Variants of a minibinder against a NIPSNAP domain-containing protein

The target was a NIPSNAP domain-containing protein from Microbacterium.

Target sequence: MTVLEIRSYVLHPGARQSFHDLFHTKVMPMLADQGIRVVRYGASEHDDVSYVLMRAFDSTLHRDEQEDRFYGSALWREGYREEVLAMIASYQEVVLTLDDATVDALGA

Starting binder sequence: GVSRVISPDGFEIVRYEEDLSGLSDEERAEAVREVRAYIMENGNPRFSVAQIEALQIVIEVLRAEA

Computed backbone of the complex, before any changes:
């Protein structure tokens, strides 16, 4: 089984391109360096403010541990946190436990 | 189910959690209906377009998975 997190951001009007540029060029490599599996990320095609991040974990405990490590890191807290949070108006999470094959199909 | 949590970054967010692993075909069909109903239910904070899109992709994969 795999735990899939779907984090759905609503960004301030006009901020999404900057958010994507920073996420794509800086945040994605940082997540990868921590071994965090990103299944999909990007701007919604249906509006100007929505952005999705899908991540996969071995368990809910593993998700908690990896996210605590990443978001607690000095690189995040001192490097990008303030700028990224300033662009976010709100977000929601969906956390699903799925068969491994289901998550693999989402990442194909 | 639905809960409210404070993210490490200080946002109060709504989180929806479910275990959808190991389902029979009948259970998978029911799970699809429940997730879809959750998306459309009044009284829930409106999902962003991105979250709706993401959940619909999961629903389509669940429907196709044997």
């Amino acid at each position: 089984m795999t735990v899939l997190e779907i984090r759905s951001y609503v960004l301030h009007p006009g901020a999404r391109q900057s958010f994507h540029d920073l996420f794509h060029t800086k945040v994605m490599p940082m997540l990868a360096d921590q071994g965090i599996r990103v299944v999909r990320y990007g701007a919604s095609e249906h509006d100007d403010v929505s952005y999705v991040l899908m991540r996969a974990f071995d368990s809910t405990l593993h998700r908690d541990e990896q996210e605590d490590r990443f978001y607690g890191s000095a690189l995040w807290r001192e490097g990008y946190r303030e700028e990224v949070l300033a662009m976010i108006a709100s977000y929601q999470e969906v956390v699903l436990t799925l068969d491994d094959a289901t998550v693999d199909a989402l990442g194909a | 189910g639905v809960s409210r949590v404070i993210s490490p970054d200080g946002f109060e967010i709504v989180r929806y959690e479910e275990d959808l692993s190991g389902l029979s075909d009948e259970e998978r069909a029911e799970a699809v209906r429940e997730v879809r109903a959750y998306i459309m239910e009044n009284g829930n904070p409106r999902f962003s377009v991105a979250q709706i899109e993401a959940l619909q992709i999961v629903i389509e994969v669940l429907r196709a998975e044997a």

All structures and effects on binding described here were computed, not measured.

1. The E18->Q variant was predicted to bind about as well as the starting design, which remained the incumbent. Binder E18, on the second strand, formed backbone hydrogen bonds with target V95 and T97, and glutamine kept them. Strands pair through their main chains, which probably explains why the side chain could give up its charge.

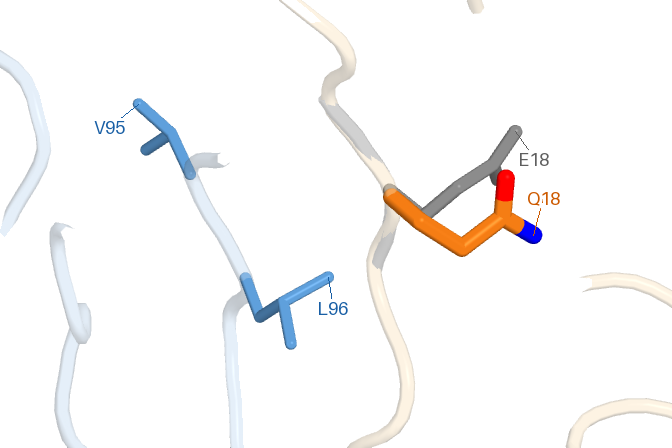
The binder's E18->Q edit beside target V95 and L96, with the old side chain in gray, the new one in orange and target residues in blue. Throughout, dashed lines are the polar contacts of just the one model drawn; the text goes by what most predictions agree on, which may be fewer bonds.

2. With P45->V, modelled binding held steady, and the incumbent stayed. This proline in the binder's second helix only grazed target Q92, and valine made no lasting contact, so there was apparently little at stake.

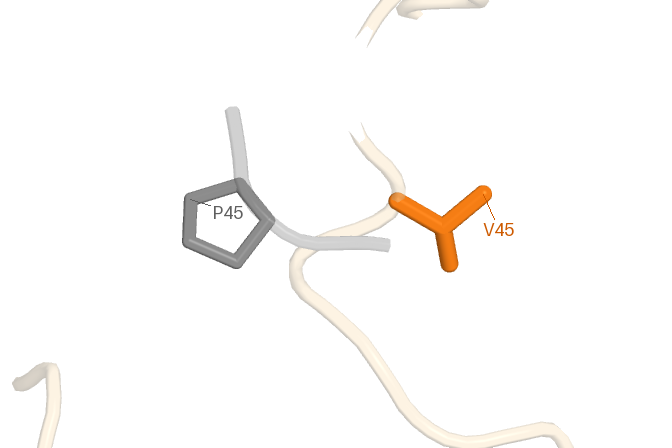
The P45->V edit, with the old binder laid onto the new pose.

3. For F47->H + E53->R + A54->F, the prediction was a setback. In the incumbent's second helix, F47 brushed target Q92, E53 hydrogen-bonded to target S44 and lay against H46, and A54 rested on target I6. None of the replacements held a steady contact, and the binder shifted on the target. A bulky ring in place of alanine or the reversed charge at position 53 could have displaced the helix, but their effects were not separated.

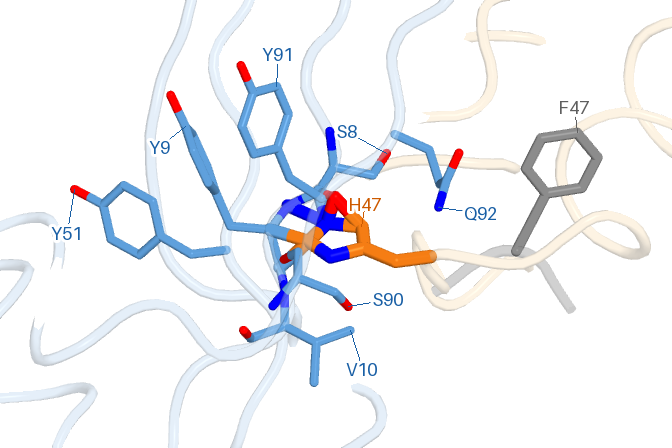
The F47->H edit, shown with target residues including S8, V10, S90 and Q92.

4. Once V61->L was in the sequence, computed affinity was essentially unchanged, and the edit was not kept. Binder V61, late in the second helix, touched target T102 and L106, whereas leucine touched only L106. Nearby, binder I57 lost target R40 and binder V58 lost target L106. The longer side chain brought no new partner, though the losses seemed tolerable.

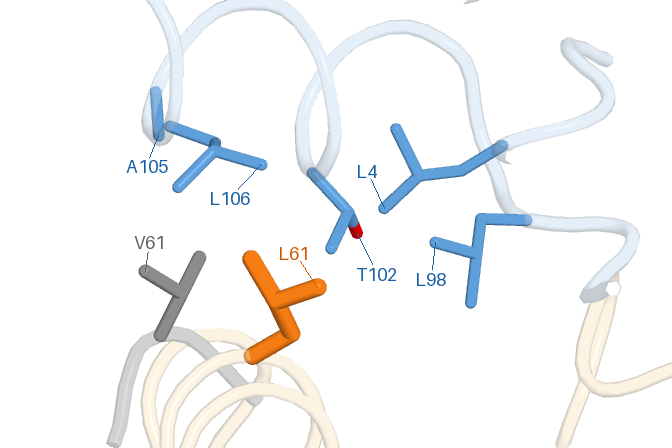
The V61->L edit among target L4, L98, T102, A105 and L106.

5. Against the incumbent, F11->M + L20->Q + A50->Q was predicted to bind more weakly. On the binder's second strand, M11 kept target I88 and Y91 but lost S90. In the following loop, Q20 retained the backbone bond to target T97 without leucine's packing against L98. In the second helix, Q50 traded target S50, Y51 and V52 for S8 and V10. Poorer nonpolar packing was a plausible cause, though no single edit could be blamed.

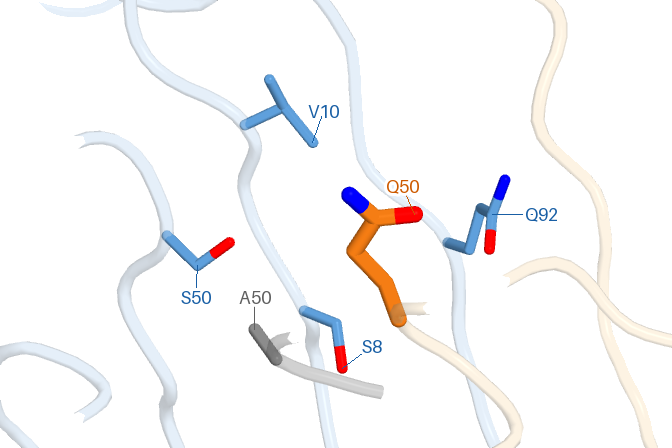
The A50->Q edit with target S8, V10, S50 and Q92, the old binder laid onto the new pose.

6. The D19->S + E53->Q + V61->T variant was expected to be less able to bind. Serine at binder strand position 19 barely reached target T97, where aspartate had packed. Binder Q53 kept the bond to target S44 and added one to H46, while binder T61 still met target T102 and L106. Elsewhere, binder Q51 lost its backbone hydrogen bond to target S8. With so much preserved, the contacts offered no clear explanation.

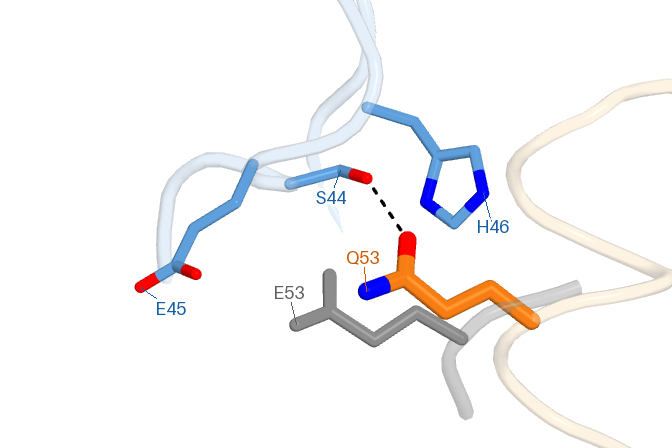
The E53->Q edit next to target S44, E45 and H46.

7. With L55->Y, predicted binding stayed about level, and the incumbent stood. Both side chains reached from the binder's second helix to target V94. Binder Q51 gained a hydrogen bond to target Q92 while losing its bond to S8 and its contact with V94. The site seemed to accommodate a ring by rearranging, without net benefit.

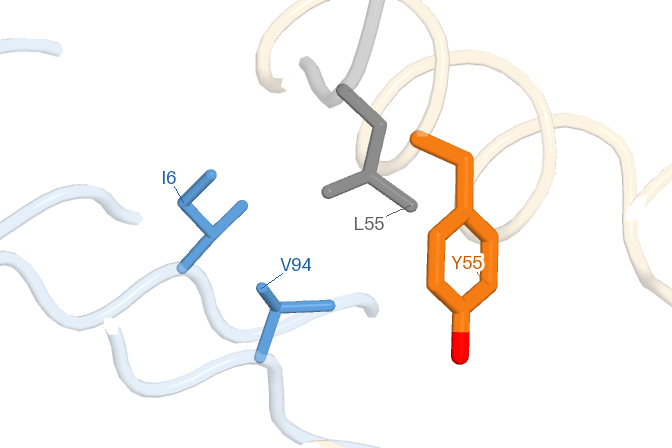
The L55->Y edit near target I6 and V94.

8. For R15->K, the computed result was a neutral change, and arginine stayed. Binder R15, on the second strand, lay against target V95 and formed a salt bridge with E93, but also sat near the positive target R63. Lysine lost the bridge while keeping both the V95 contact and the like-charge pairing. This suggested that the bridge contributed little.

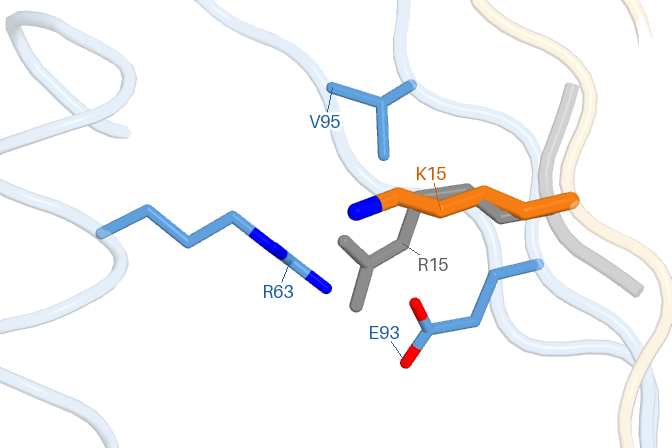
The R15->K edit with target R63, E93 and V95.

9. Once P45->A was in place, expected affinity was much the same, and the edit was dropped. Like valine before it, alanine gave up proline's faint touch on target Q92 and found no steady partner. Both results pointed to a helix position of little importance to the interface.

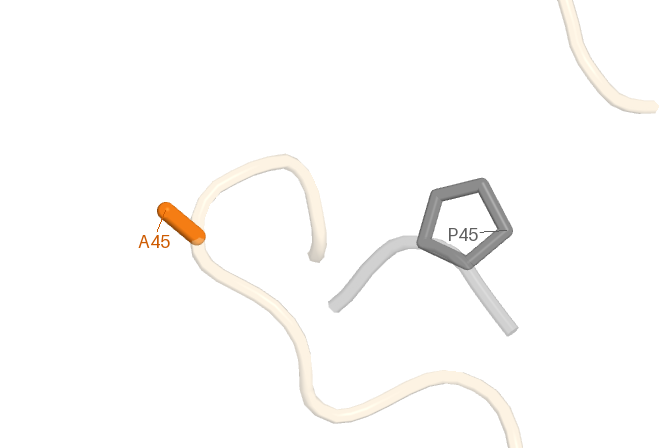
The P45->A edit, with the old binder overlaid on the new pose.

10. Compared with the incumbent, D9->G + S21->M + E53->R was predicted to be far weaker. In the binder's loops, D9 had formed a salt bridge with target R81 and touched L85, while S21 had engaged target T97 and L98. Binder E53 had bonded to target S44. The variant could not be placed reliably, so its contacts were unknown. E53->R had now appeared in two weaker variants, which cast suspicion on it without isolating it.

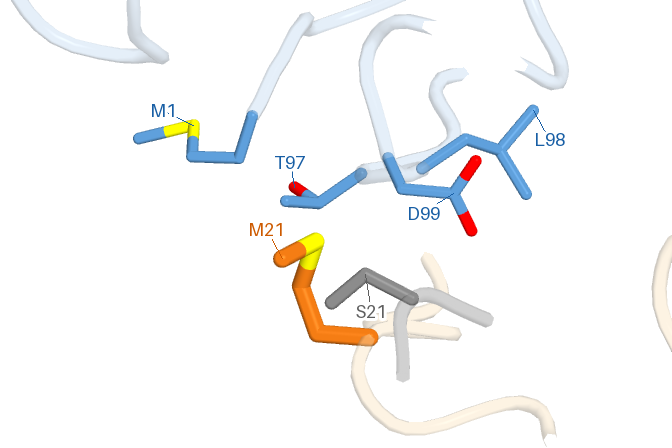
The S21->M edit with target M1, T97, L98 and D99.

11. The Y16->R + E17->F + L20->M variant was modelled as far less able to bind. Binder Y16 had paired its backbone with target E93 and V95 and laid its ring on V94 and L96. Binder E17 had rested on target V95, and binder L20 on target L98. No trustworthy bound arrangement emerged for the variant. Placing a charge where tyrosine had covered nonpolar side chains may have been costly, but the other edits could also have contributed.

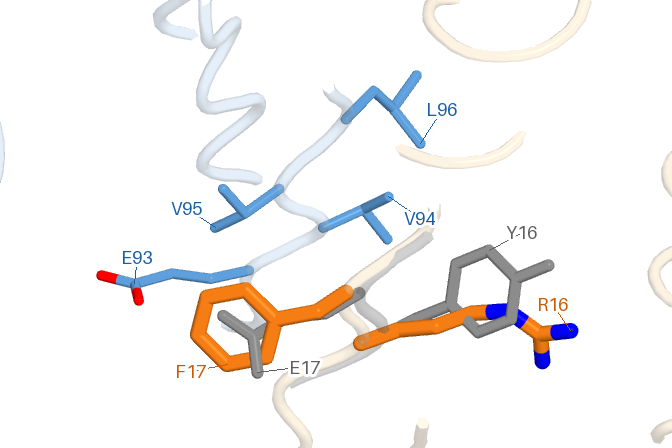
The Y16->R + E17->F edits along target E93, V94, V95 and L96.

12. With E65->R, predicted binding improved greatly, and this variant became the incumbent. Near the end of the binder's second helix, glutamate had only skimmed target A101 and T102. Arginine formed a salt bridge with target D99, packed against A101 and hydrogen-bonded to T102. Binder R28 also gained a salt bridge to target D99, although binder D25 now lay near that same negative charge and binder S21 lost some packing. The single edit earned the credit, probably because a long, positive side chain suited this acidic spot.

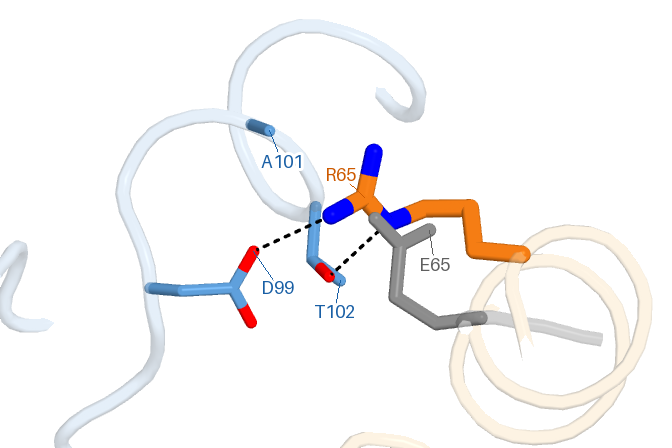
The E65->R edit beside target D99, A101 and T102.

13. For D9->N, the prediction was a neutral change, leaving the R65 design as incumbent. In that design, loop residue D9 simply packed against target L85. Asparagine kept this contact, touched target Y71, hydrogen-bonded to W76 and made a backbone hydrogen bond with R81. The richer set of contacts did not explain the level result.

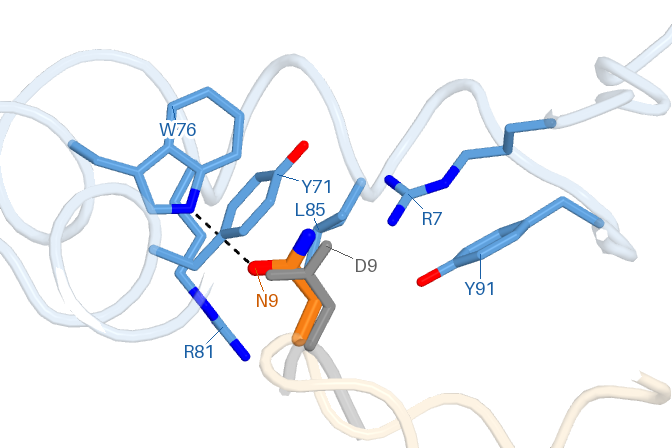
The D9->N edit among target R7, Y71, W76, R81, L85 and Y91.

14. Once F47->D was in the sequence, computed affinity was higher, and the edit was carried forward with R65. Phenylalanine, early in the binder's second helix, had leaned on target Q92. Aspartate instead hydrogen-bonded to target S90 and made a backbone hydrogen bond with S8. Binder S48 gained a bond to target Q92, though binder Q51 lost one to target S8. This patch of serines and glutamine apparently suited a small hydrogen-bond acceptor better than a large nonpolar ring.

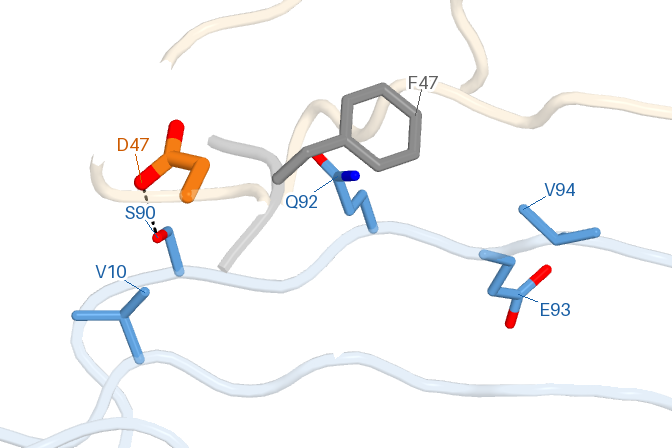
The F47->D edit with target V10, S90, Q92, E93 and V94.

15. Set against the new incumbent, F11->N + E18->R + L55->M was predicted to be far weaker. Binder F11 had packed against target I88, S90 and Y91, whereas asparagine only brushed L85 and Y91. Binder R18 preserved the strand pairing, and binder M55 kept target V94 and added L96. Losing the aromatic ring was the most visible damage and a likely cause, although the charge reversal at position 18 could not be excluded.

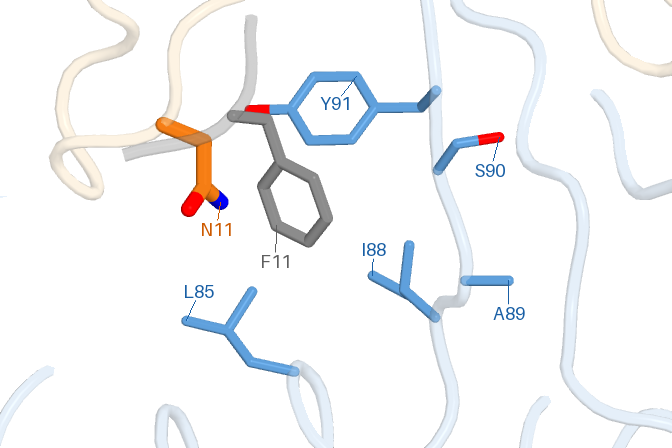
The F11->N edit near target L85, I88, A89, S90 and Y91.

16. The I13->R + E18->H + V32->I variant was expected to be far less able to bind. Binder I13, on the second strand, had rested on target Y91 and E93. Arginine hydrogen-bonded to the first and formed a salt bridge with the second, but came close to the positive target R7. Binder H18 kept the backbone bonds, and both it and I32 in the first helix packed against target L96. Repulsion and the cost of partly burying a charge may have outweighed these gains, though the edits were not tried apart.

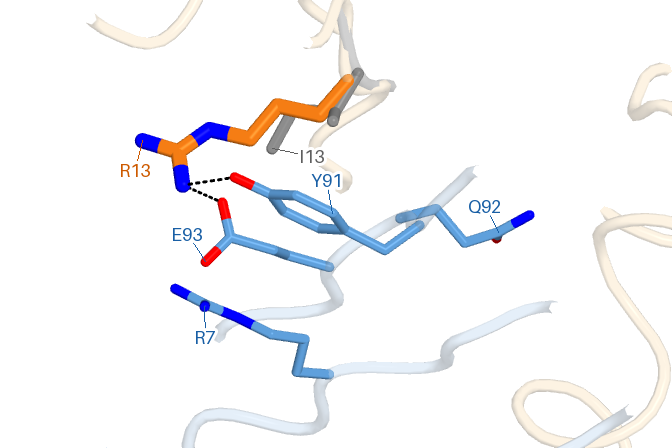
The I13->R edit with target R7, Y91, Q92 and E93.

17. With D9->N, now on the design carrying D47 and R65, modelled binding held steady and the incumbent stayed. Here binder D9 had a salt bridge to target R81 as well as its contact with L85. Asparagine exchanged the bridge for hydrogen bonds with target W76 and R81, the latter involving backbone, and packing against Y71. The two ways of engaging this site appeared roughly equivalent.

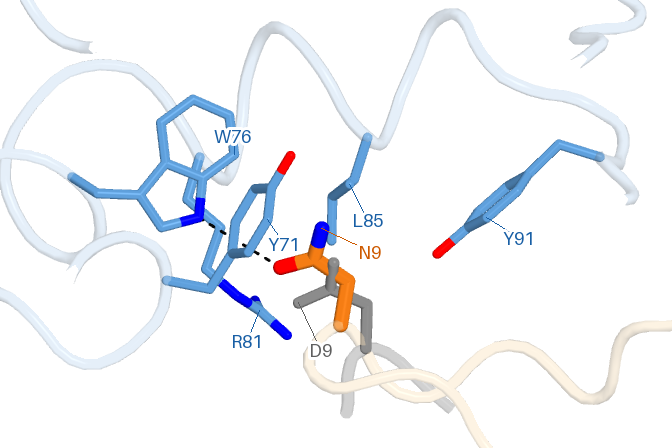
The D9->N edit beside target Y71, W76, R81, L85 and Y91.

18. For R15->M + D25->L + V35->L, the prediction was an improvement, and all three edits were kept. Binder M15 still lay on target V95, giving up the salt bridge to E93 but removing a positive charge from beside R63. In the binder's first helix, L25 removed a negative charge near target D99, while L35 grazed target V94 and L96, where valine had made no steady contact. Relief of like-charge repulsion was a reasonable explanation, but the gain belonged to the group.

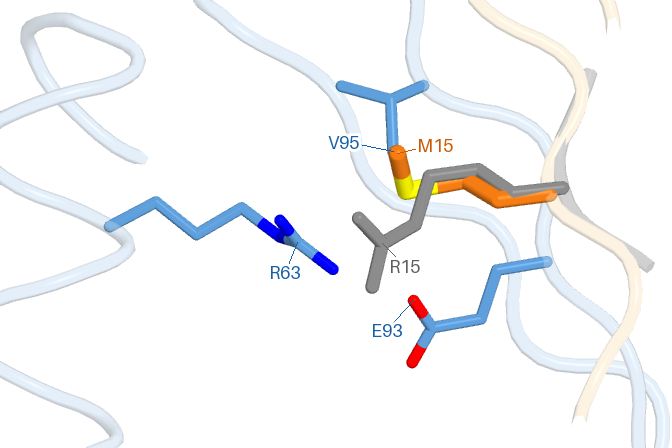
The R15->M edit near target R63, E93 and V95.

The best design overall carried R15->M + D25->L + V35->L + F47->D + E65->R. It was predicted to bind far better than the start, with a confidently modelled interface.

Final binder sequence: GVSRVISPDGFEIVMYEEDLSGLSLEERAEAVRELRAYIMENGNPRDSVAQIEALQIVIEVLRARA

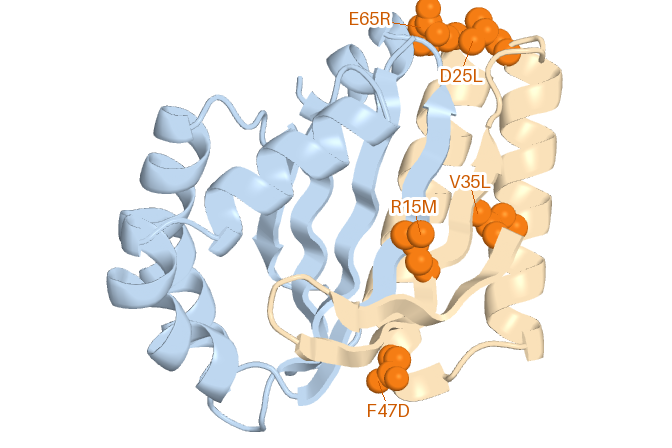
The whole final complex, with the target in pale blue, the binder in pale orange and side chains that differ from the start as orange spheres.

The predictions favored a binder that paired its backbone at positions 14, 16, 18 and 20 with target E93, V95 and T97. Around that pairing they favored aromatic or nonpolar side chains: binder F11 on target L85, I88 and Y91, binder I13 on target Y91, binder M15 on target V95 and binder Y16 on target V94. The clearest preferences, each shown by a single edit, were aspartate at binder position 47 for the polar patch around target S8 and S90, and arginine at 65, which joined binder R28 at target D99. The rest of the second helix contributed a small A50, hydrogen bonds from Q51 and E53, and nonpolar packing from L55, V58, V61 and L62.

On the less direct evidence of combined edits, the predictions disfavored losing the rings at binder positions 11 and 16, replacing binder L20 or E53, enlarging binder A50 or A54, and placing like charges beside target R7, R63 or D99.